The target is a YCII-related domain-containing protein from an unclassified Cellulomonas, or possibly one domain of it. Its binding site spans a largely charged helical surface and neighboring strands that mix nonpolar and acidic side chains.

Target sequence: MTTATYVVLLHGDESEWAARDETSMAALDESHRTFAARCRDRGHEIVAGEELAIASTARIVRRGVGRPAEITDGPFTEAVEQLGGFYVVRTADLDGLVALVAETLTETAEIRPTIDHSGD

Starting nanobody sequence: DVQLVESGGGLVQPGGSLRLSCAASGRTLSKLAMGWFRQAPGKAREFVVAISGSGRTKDAVSLEGRFTISRDNAKNTVYLQINSLRPEDTAVYYCASFEAFFGGLSDAEDDFDYWGQGTLVTVSS

Numbering runs sequentially along each chain, not by an antibody scheme. Mutated residues always belong to the binder, and their contact partners to the target. All structures and binding effects here, however plausible, are computed rather than measured. Each step is compared with the working design, the best so far, which is initially the starting nanobody.

## Step 1

Lys31Tyr, Glu99Met and Leu105Ser replace, respectively, a lysine bonded to Glu50 and the Gly49 backbone, a glutamate paired with Arg40, and a leucine grazing Asp29. The variant is a far poorer predicted binder, with no reliable placement on the target. Losing charge pairs on both sides of the site may be responsible.

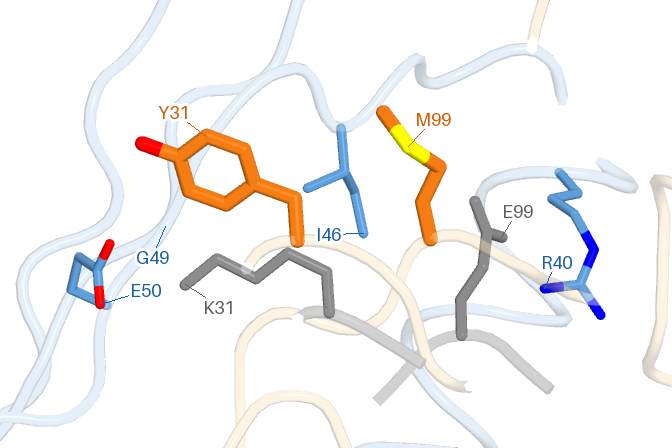
Lys31Tyr and Glu99Met near target Arg40, Gly49 and Glu50, with old side chains gray, new ones orange and target residues blue. Only one of the repeated predictions is pictured each time, with dashes for its possible hydrogen bonds; only those that persist from model to model count as bonds in the text.

## Step 2

Phe98Tyr adds a hydroxyl to a ring resting on Arg33, Leu105Ile reshapes the side chain near Asp29, and Asp113Leu removes a salt bridge to Arg40. The modelled interaction gets much weaker. The new contacts are uncertain, but leucine cannot balance the arginine's charge as aspartate does.

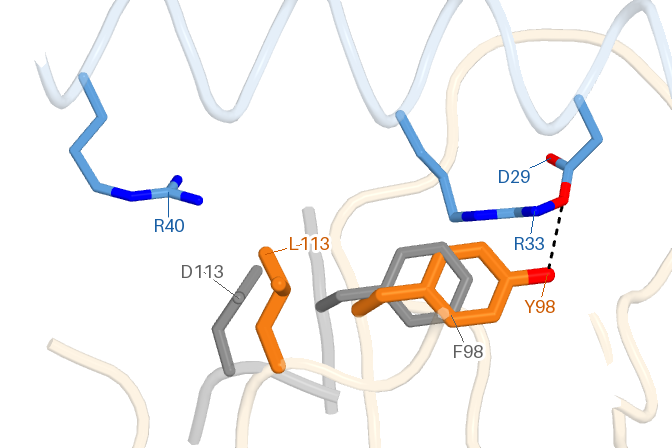
Phe98Tyr and Asp113Leu beside target Asp29, Arg33 and Arg40.

## Step 3

Phe101Leu shrinks a side chain lying against Ile46, Ala48, Gly49 and Tyr87. Phe102Glu replaces a ring contacting Leu10, His32, Glu50, Glu51 and Gly85 through Tyr87, while Gly104Glu changes a residue just reaching Asp29. The calculation strongly disfavors the set and yields no dependable pose. The added carboxylates plausibly repel the target's nearby acids.

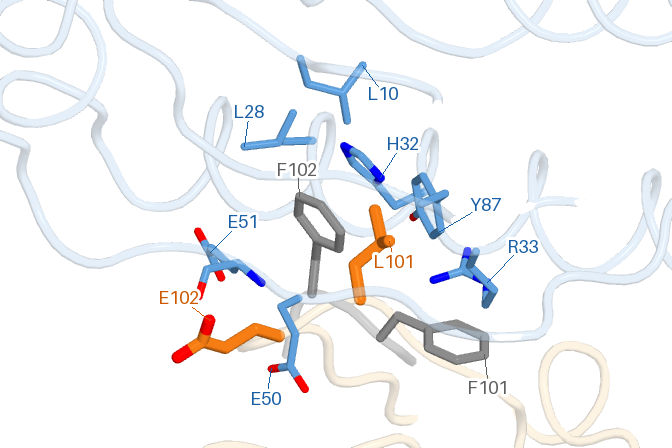
Phe102Glu and Phe101Leu, overlaid on the earlier pose, near target His32, Glu50, Glu51 and Tyr87.

## Step 4

Lys31Asn removes the charge facing Glu50, Phe98Asp replaces the ring on Arg33, and Phe102Arg replaces the one beside His32 and Tyr87. This variant is expected to be a much weaker binder. Its position is unresolved, though together with step 3 it suggests that the partly nonpolar surroundings of binder position 102 suit neither charge.

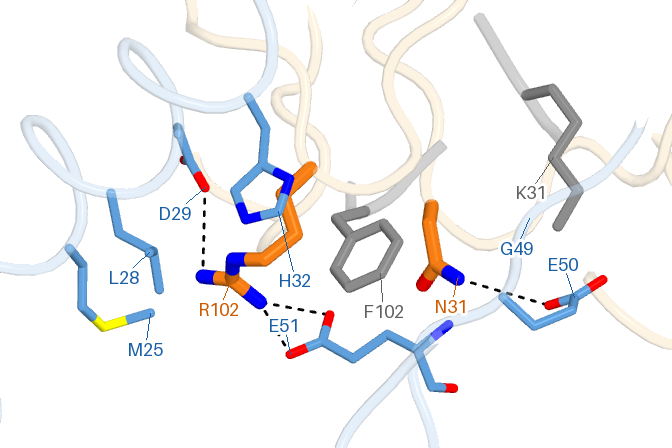
Phe102Arg and Lys31Asn with target His32, Gly49, Glu50 and Glu51.

## Step 5

Phe102Pro exchanges that same ring for proline, Leu105Met alters the marginal contact with Asp29, and Asp111Arg reverses a charge paired with Arg33. The result is a much poorer predicted binder that cannot be placed with confidence. Proline may distort the CDR3 loop, and the new arginine may repel target Arg33.

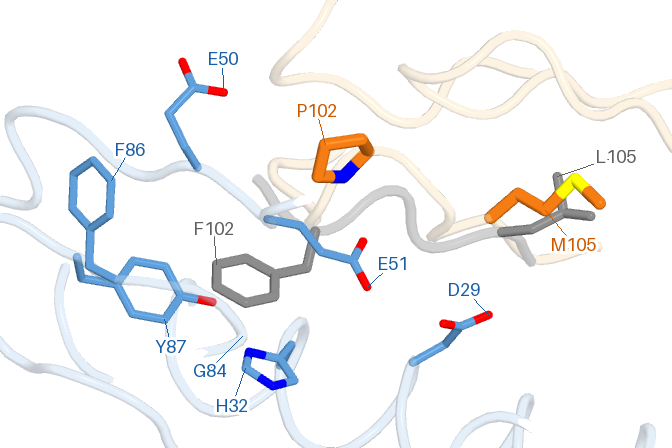
Phe102Pro and Leu105Met, superimposed on the earlier pose, near target Asp29, His32 and Tyr87.

## Step 6

Ser54His and Gly103His change residues with no lasting target contact, while Phe102Val trims the ring beside His32 and Tyr87. The variant is a better predicted binder and becomes the working design.

Val102 contacts His32, Gly49, Glu50 and Tyr87 but does not reach Leu10 or Phe86. His54 rests against Glu51. His103 meets Leu28, His32 and Glu51, and its backbone hydrogen-bonds to Glu51. Binder Lys31 trades its bonds to Gly49 and Glu50 for a hydrogen bond to the Val47 backbone. The histidines' added contacts may outweigh the lost ones, although no mutation is tested alone.

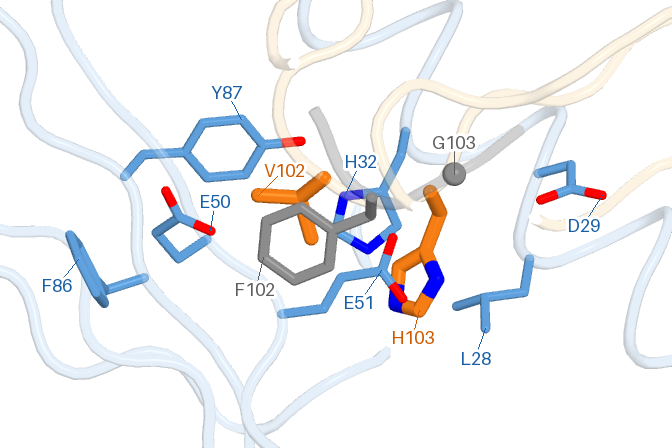
Phe102Val and Gly103His among target Leu28, His32, Glu51 and Tyr87.

## Step 7

Arg56Leu replaces a residue that touches Met25 and pairs with Asp29. Phe101Tyr modifies the ring against Ile46, Ala48 and Tyr87, and His103Lys replaces the histidine at Leu28, His32 and Glu51. The modelled interaction becomes far weaker, leaving no trustworthy contacts. Loss of the salt bridge or of the histidine's packing could contribute.

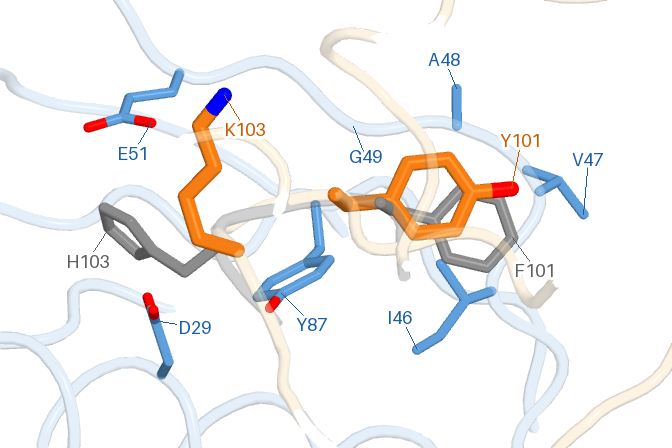
Phe101Tyr and His103Lys near target Ile46, Ala48, Glu51 and Tyr87.

## Step 8

Leu105Ala shortens the side chain skimming Asp29, while Asp111Gln and Asp113Leu neutralize the partners of Arg33 and Arg40. A much weaker binder is expected, and no clear pose emerges. The likely cost is the loss of salt bridges to the target's helix.

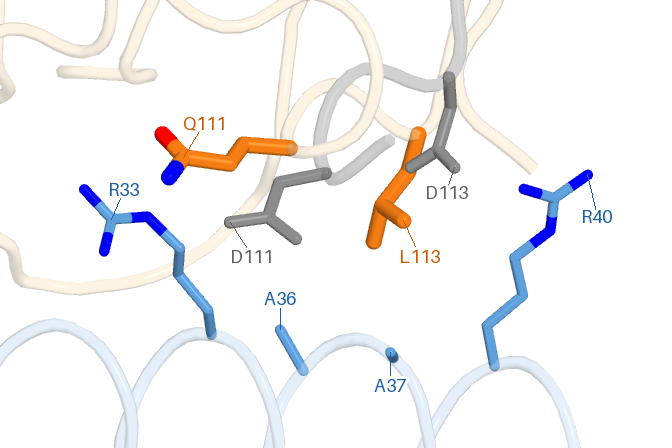
Asp111Gln and Asp113Leu facing target Arg33, Ala36, Ala37 and Arg40.

## Step 9

Arg56Val replaces the arginine at Met25 and Asp29, and Asp111Glu and Asp113Glu lengthen the acids paired with Arg33 and Arg40. The combination is heavily disfavored by the calculation, and its geometry is uncertain. Both acids keep their charge, so the cause may be their extra length or the missing bridge to Asp29.

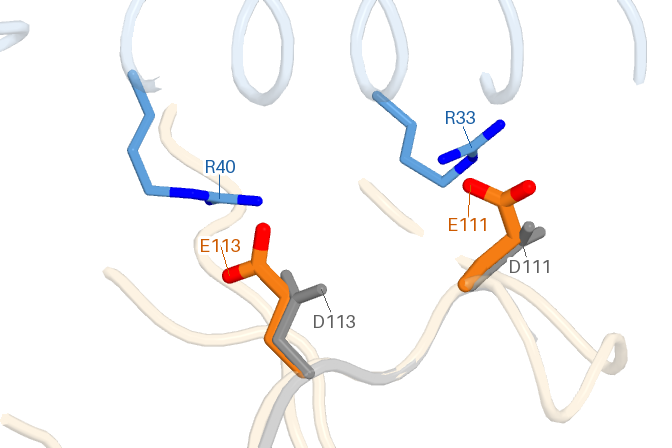
Asp111Glu and Asp113Glu, laid onto the earlier pose, with target Arg33 and Arg40.

## Step 10

His54Arg changes the residue against Glu51, Gly104Ala adds a methyl where the backbone now hydrogen-bonds to Asp29, and Leu105Gly removes a side chain brushing Asp29. This gives a far poorer predicted binder without a settled pose. Moving the glycine along the loop may disturb the backbone shape that presents the hydrogen bond.

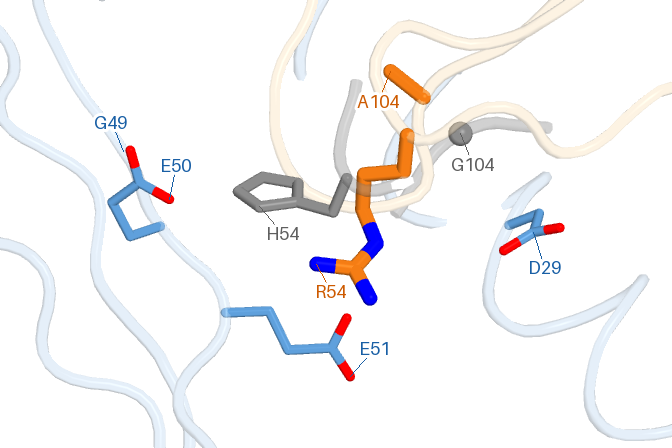
His54Arg and Gly104Ala beside target Asp29, Glu50 and Glu51.

## Step 11

Phe101Leu reduces the side chain on Ile46, Ala48 and Tyr87, Leu105Gly removes the one near Asp29, and Asp113Phe replaces an acid paired with Arg40. The modelled interaction gets much weaker. No contacts can be assigned reliably, but the lost salt bridge and a looser loop are plausible causes.

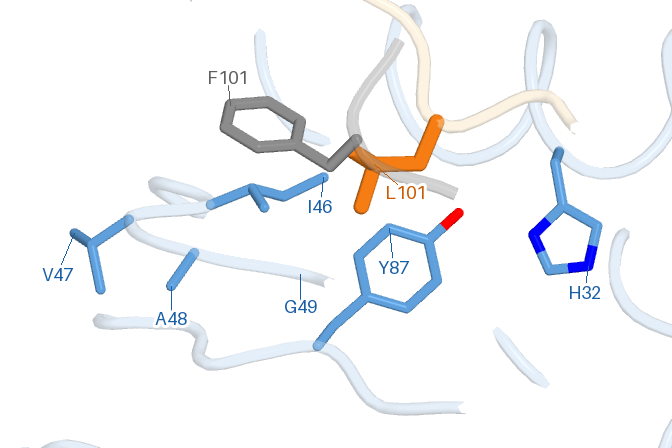
Phe101Leu, overlaid on the earlier pose, near target Ile46, Ala48 and Tyr87.

## Step 12

Phe98Thr replaces the ring on Arg33, and Phe101Leu the ring on Ile46, Ala48 and Tyr87. Val102Leu extends the side chain at His32, Gly49, Glu50 and Tyr87. The variant is expected to be a much stronger binder, and all three mutations enter the working design.

Thr98 still touches Arg33, Leu101 retains only Ala48, and Leu102 adds Glu51 to valine's contacts. Elsewhere in the binder, Lys31 leaves Val47 and regains its salt bridge with Glu50, His54 hydrogen-bonds to the Glu51 backbone, and Glu99 settles against Ala36. Less bulk at 98 and 101, with more reach at 102, may seat the loops better. Phe101Leu is evidently tolerated here, which suggests that the losses in steps 3 and 11 depend on its accompanying mutations.

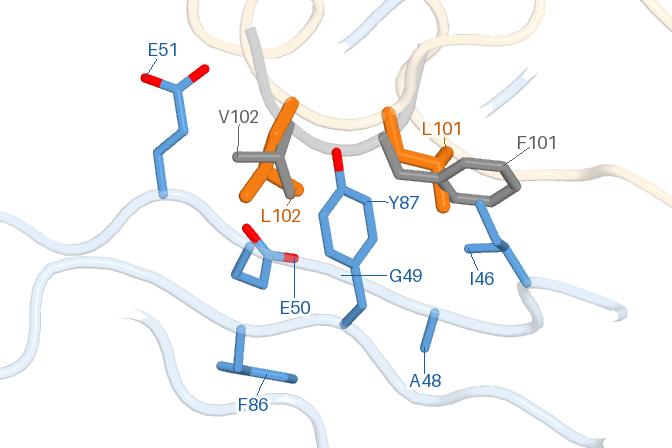
Val102Leu and Phe101Leu among target Ala48, Glu50, Glu51 and Tyr87.

## Step 13

Leu102Asp puts an acid where leucine meets His32, Gly49, Glu50, Glu51 and Tyr87. Ser106Val changes a residue against Arg33, and Asp113Ser removes a charge paired with Arg40. The calculation strongly disfavors this variant and leaves its placement in doubt. Aspartate probably suits the neighboring target glutamates poorly, and serine cannot supply the salt bridge.

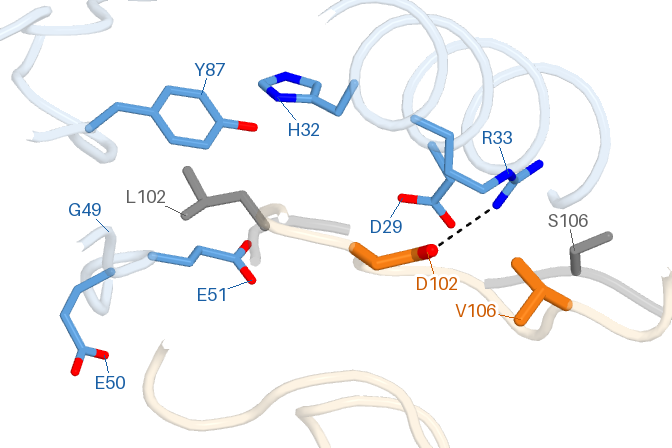
Leu102Asp and Ser106Val with target His32, Arg33, Glu50 and Glu51.

## Step 14

Leu102Ala shortens that same leucine, Leu105Phe enlarges a residue whose backbone now hydrogen-bonds to Asp29 and Arg33, and Asp111Ala removes the acid paired with Arg33. The outcome is a far poorer predicted binder with undetermined contacts. The alanines may leave a gap near target Tyr87 and an unpaired charge at Arg33.

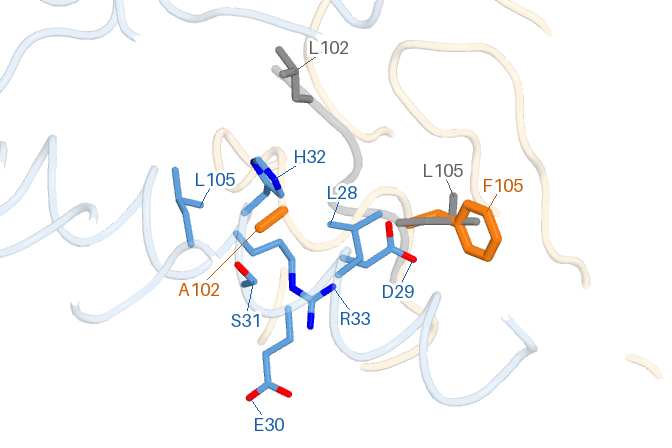
Leu102Ala and Leu105Phe, superimposed on the earlier pose, near target Asp29, His32 and Arg33.

## Step 15

Lys31Arg changes the partner of Glu50, while Leu101Phe and Leu102Phe restore the original rings where leucines touch Ala48 and the surface around His32 and Tyr87. The modelled interaction gets far weaker, and no convincing pose is found. Both rings are accommodated in the starting nanobody and arginine preserves the charge, so the contacts do not explain this result.

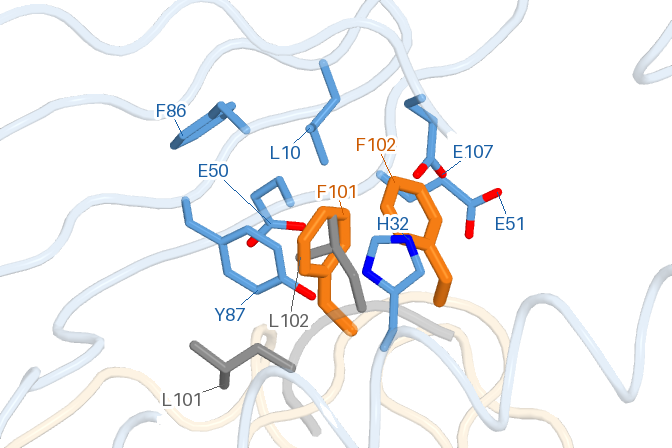
Leu102Phe and Leu101Phe beside target Leu10, His32, Phe86 and Tyr87.

## Step 16

Leu102Tyr, Gly104Tyr and Asp111Trp put aromatic residues in place of the leucine beside His32 and Tyr87, the glycine bonded to Asp29, and the aspartate paired with Arg33. The variant is expected to be a far weaker binder. Its pose is unreliable, but crowding and the lost salt bridge are reasonable explanations.

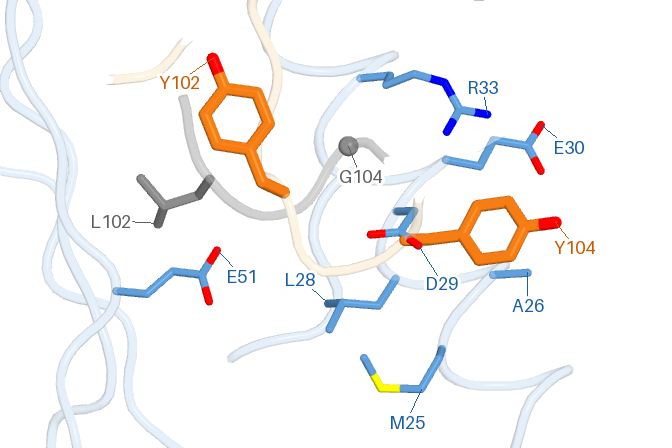
Leu102Tyr and Gly104Tyr, laid onto the earlier pose, near target Leu28, Asp29 and Glu51.

## Final design and site preferences

The best design is that of step 12, a far better predicted binder than the start, with a confidently modelled interface. It carries Ser54His, Phe98Thr, Phe101Leu, Phe102Leu and Gly103His.

Final sequence: DVQLVESGGGLVQPGGSLRLSCAASGRTLSKLAMGWFRQAPGKAREFVVAISGHGRTKDAVSLEGRFTISRDNAKNTVYLQINSLRPEDTAVYYCASTEALLHGLSDAEDDFDYWGQGTLVTVSS

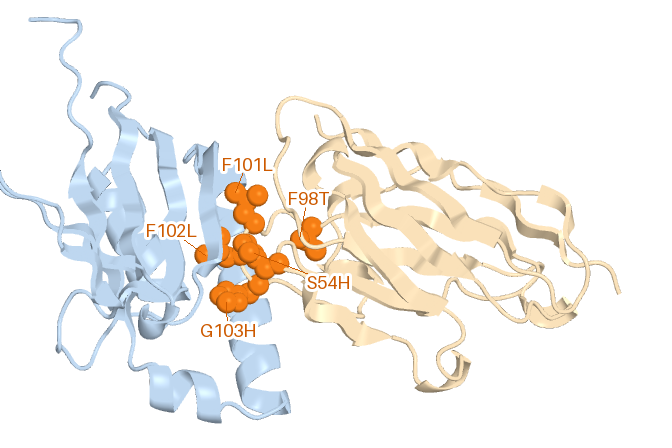
The final complex, with the target pale blue, the binder pale orange and side chains that differ from the start as orange spheres.

The predictions favor a CDR3 loop with moderately sized nonpolar side chains at its center: Leu101 on target Ala48, and Leu102 among target His32, Gly49 through Glu51, and Tyr87. Binder His54 and His103 add packing and hydrogen bonds around target Glu51, and a compact Thr98 lies against target Arg33. The backbones of binder Gly104 and Leu105 bond to target Asp29.

Around this center, the predictions favor complementary charges. Binder Asp111 pairs with Arg33, and binder Glu99 and Asp113 with Arg40. Binder Arg27, Lys31 and Arg56 meet target Glu45, Glu50 and Asp29, respectively.

The calculations argue against removing the tested charges, against charged residues, proline or alanine at binder position 102, and against enlarging Gly104. Because mutations are always tested in groups, these preferences describe combinations and do not isolate any single residue's effect.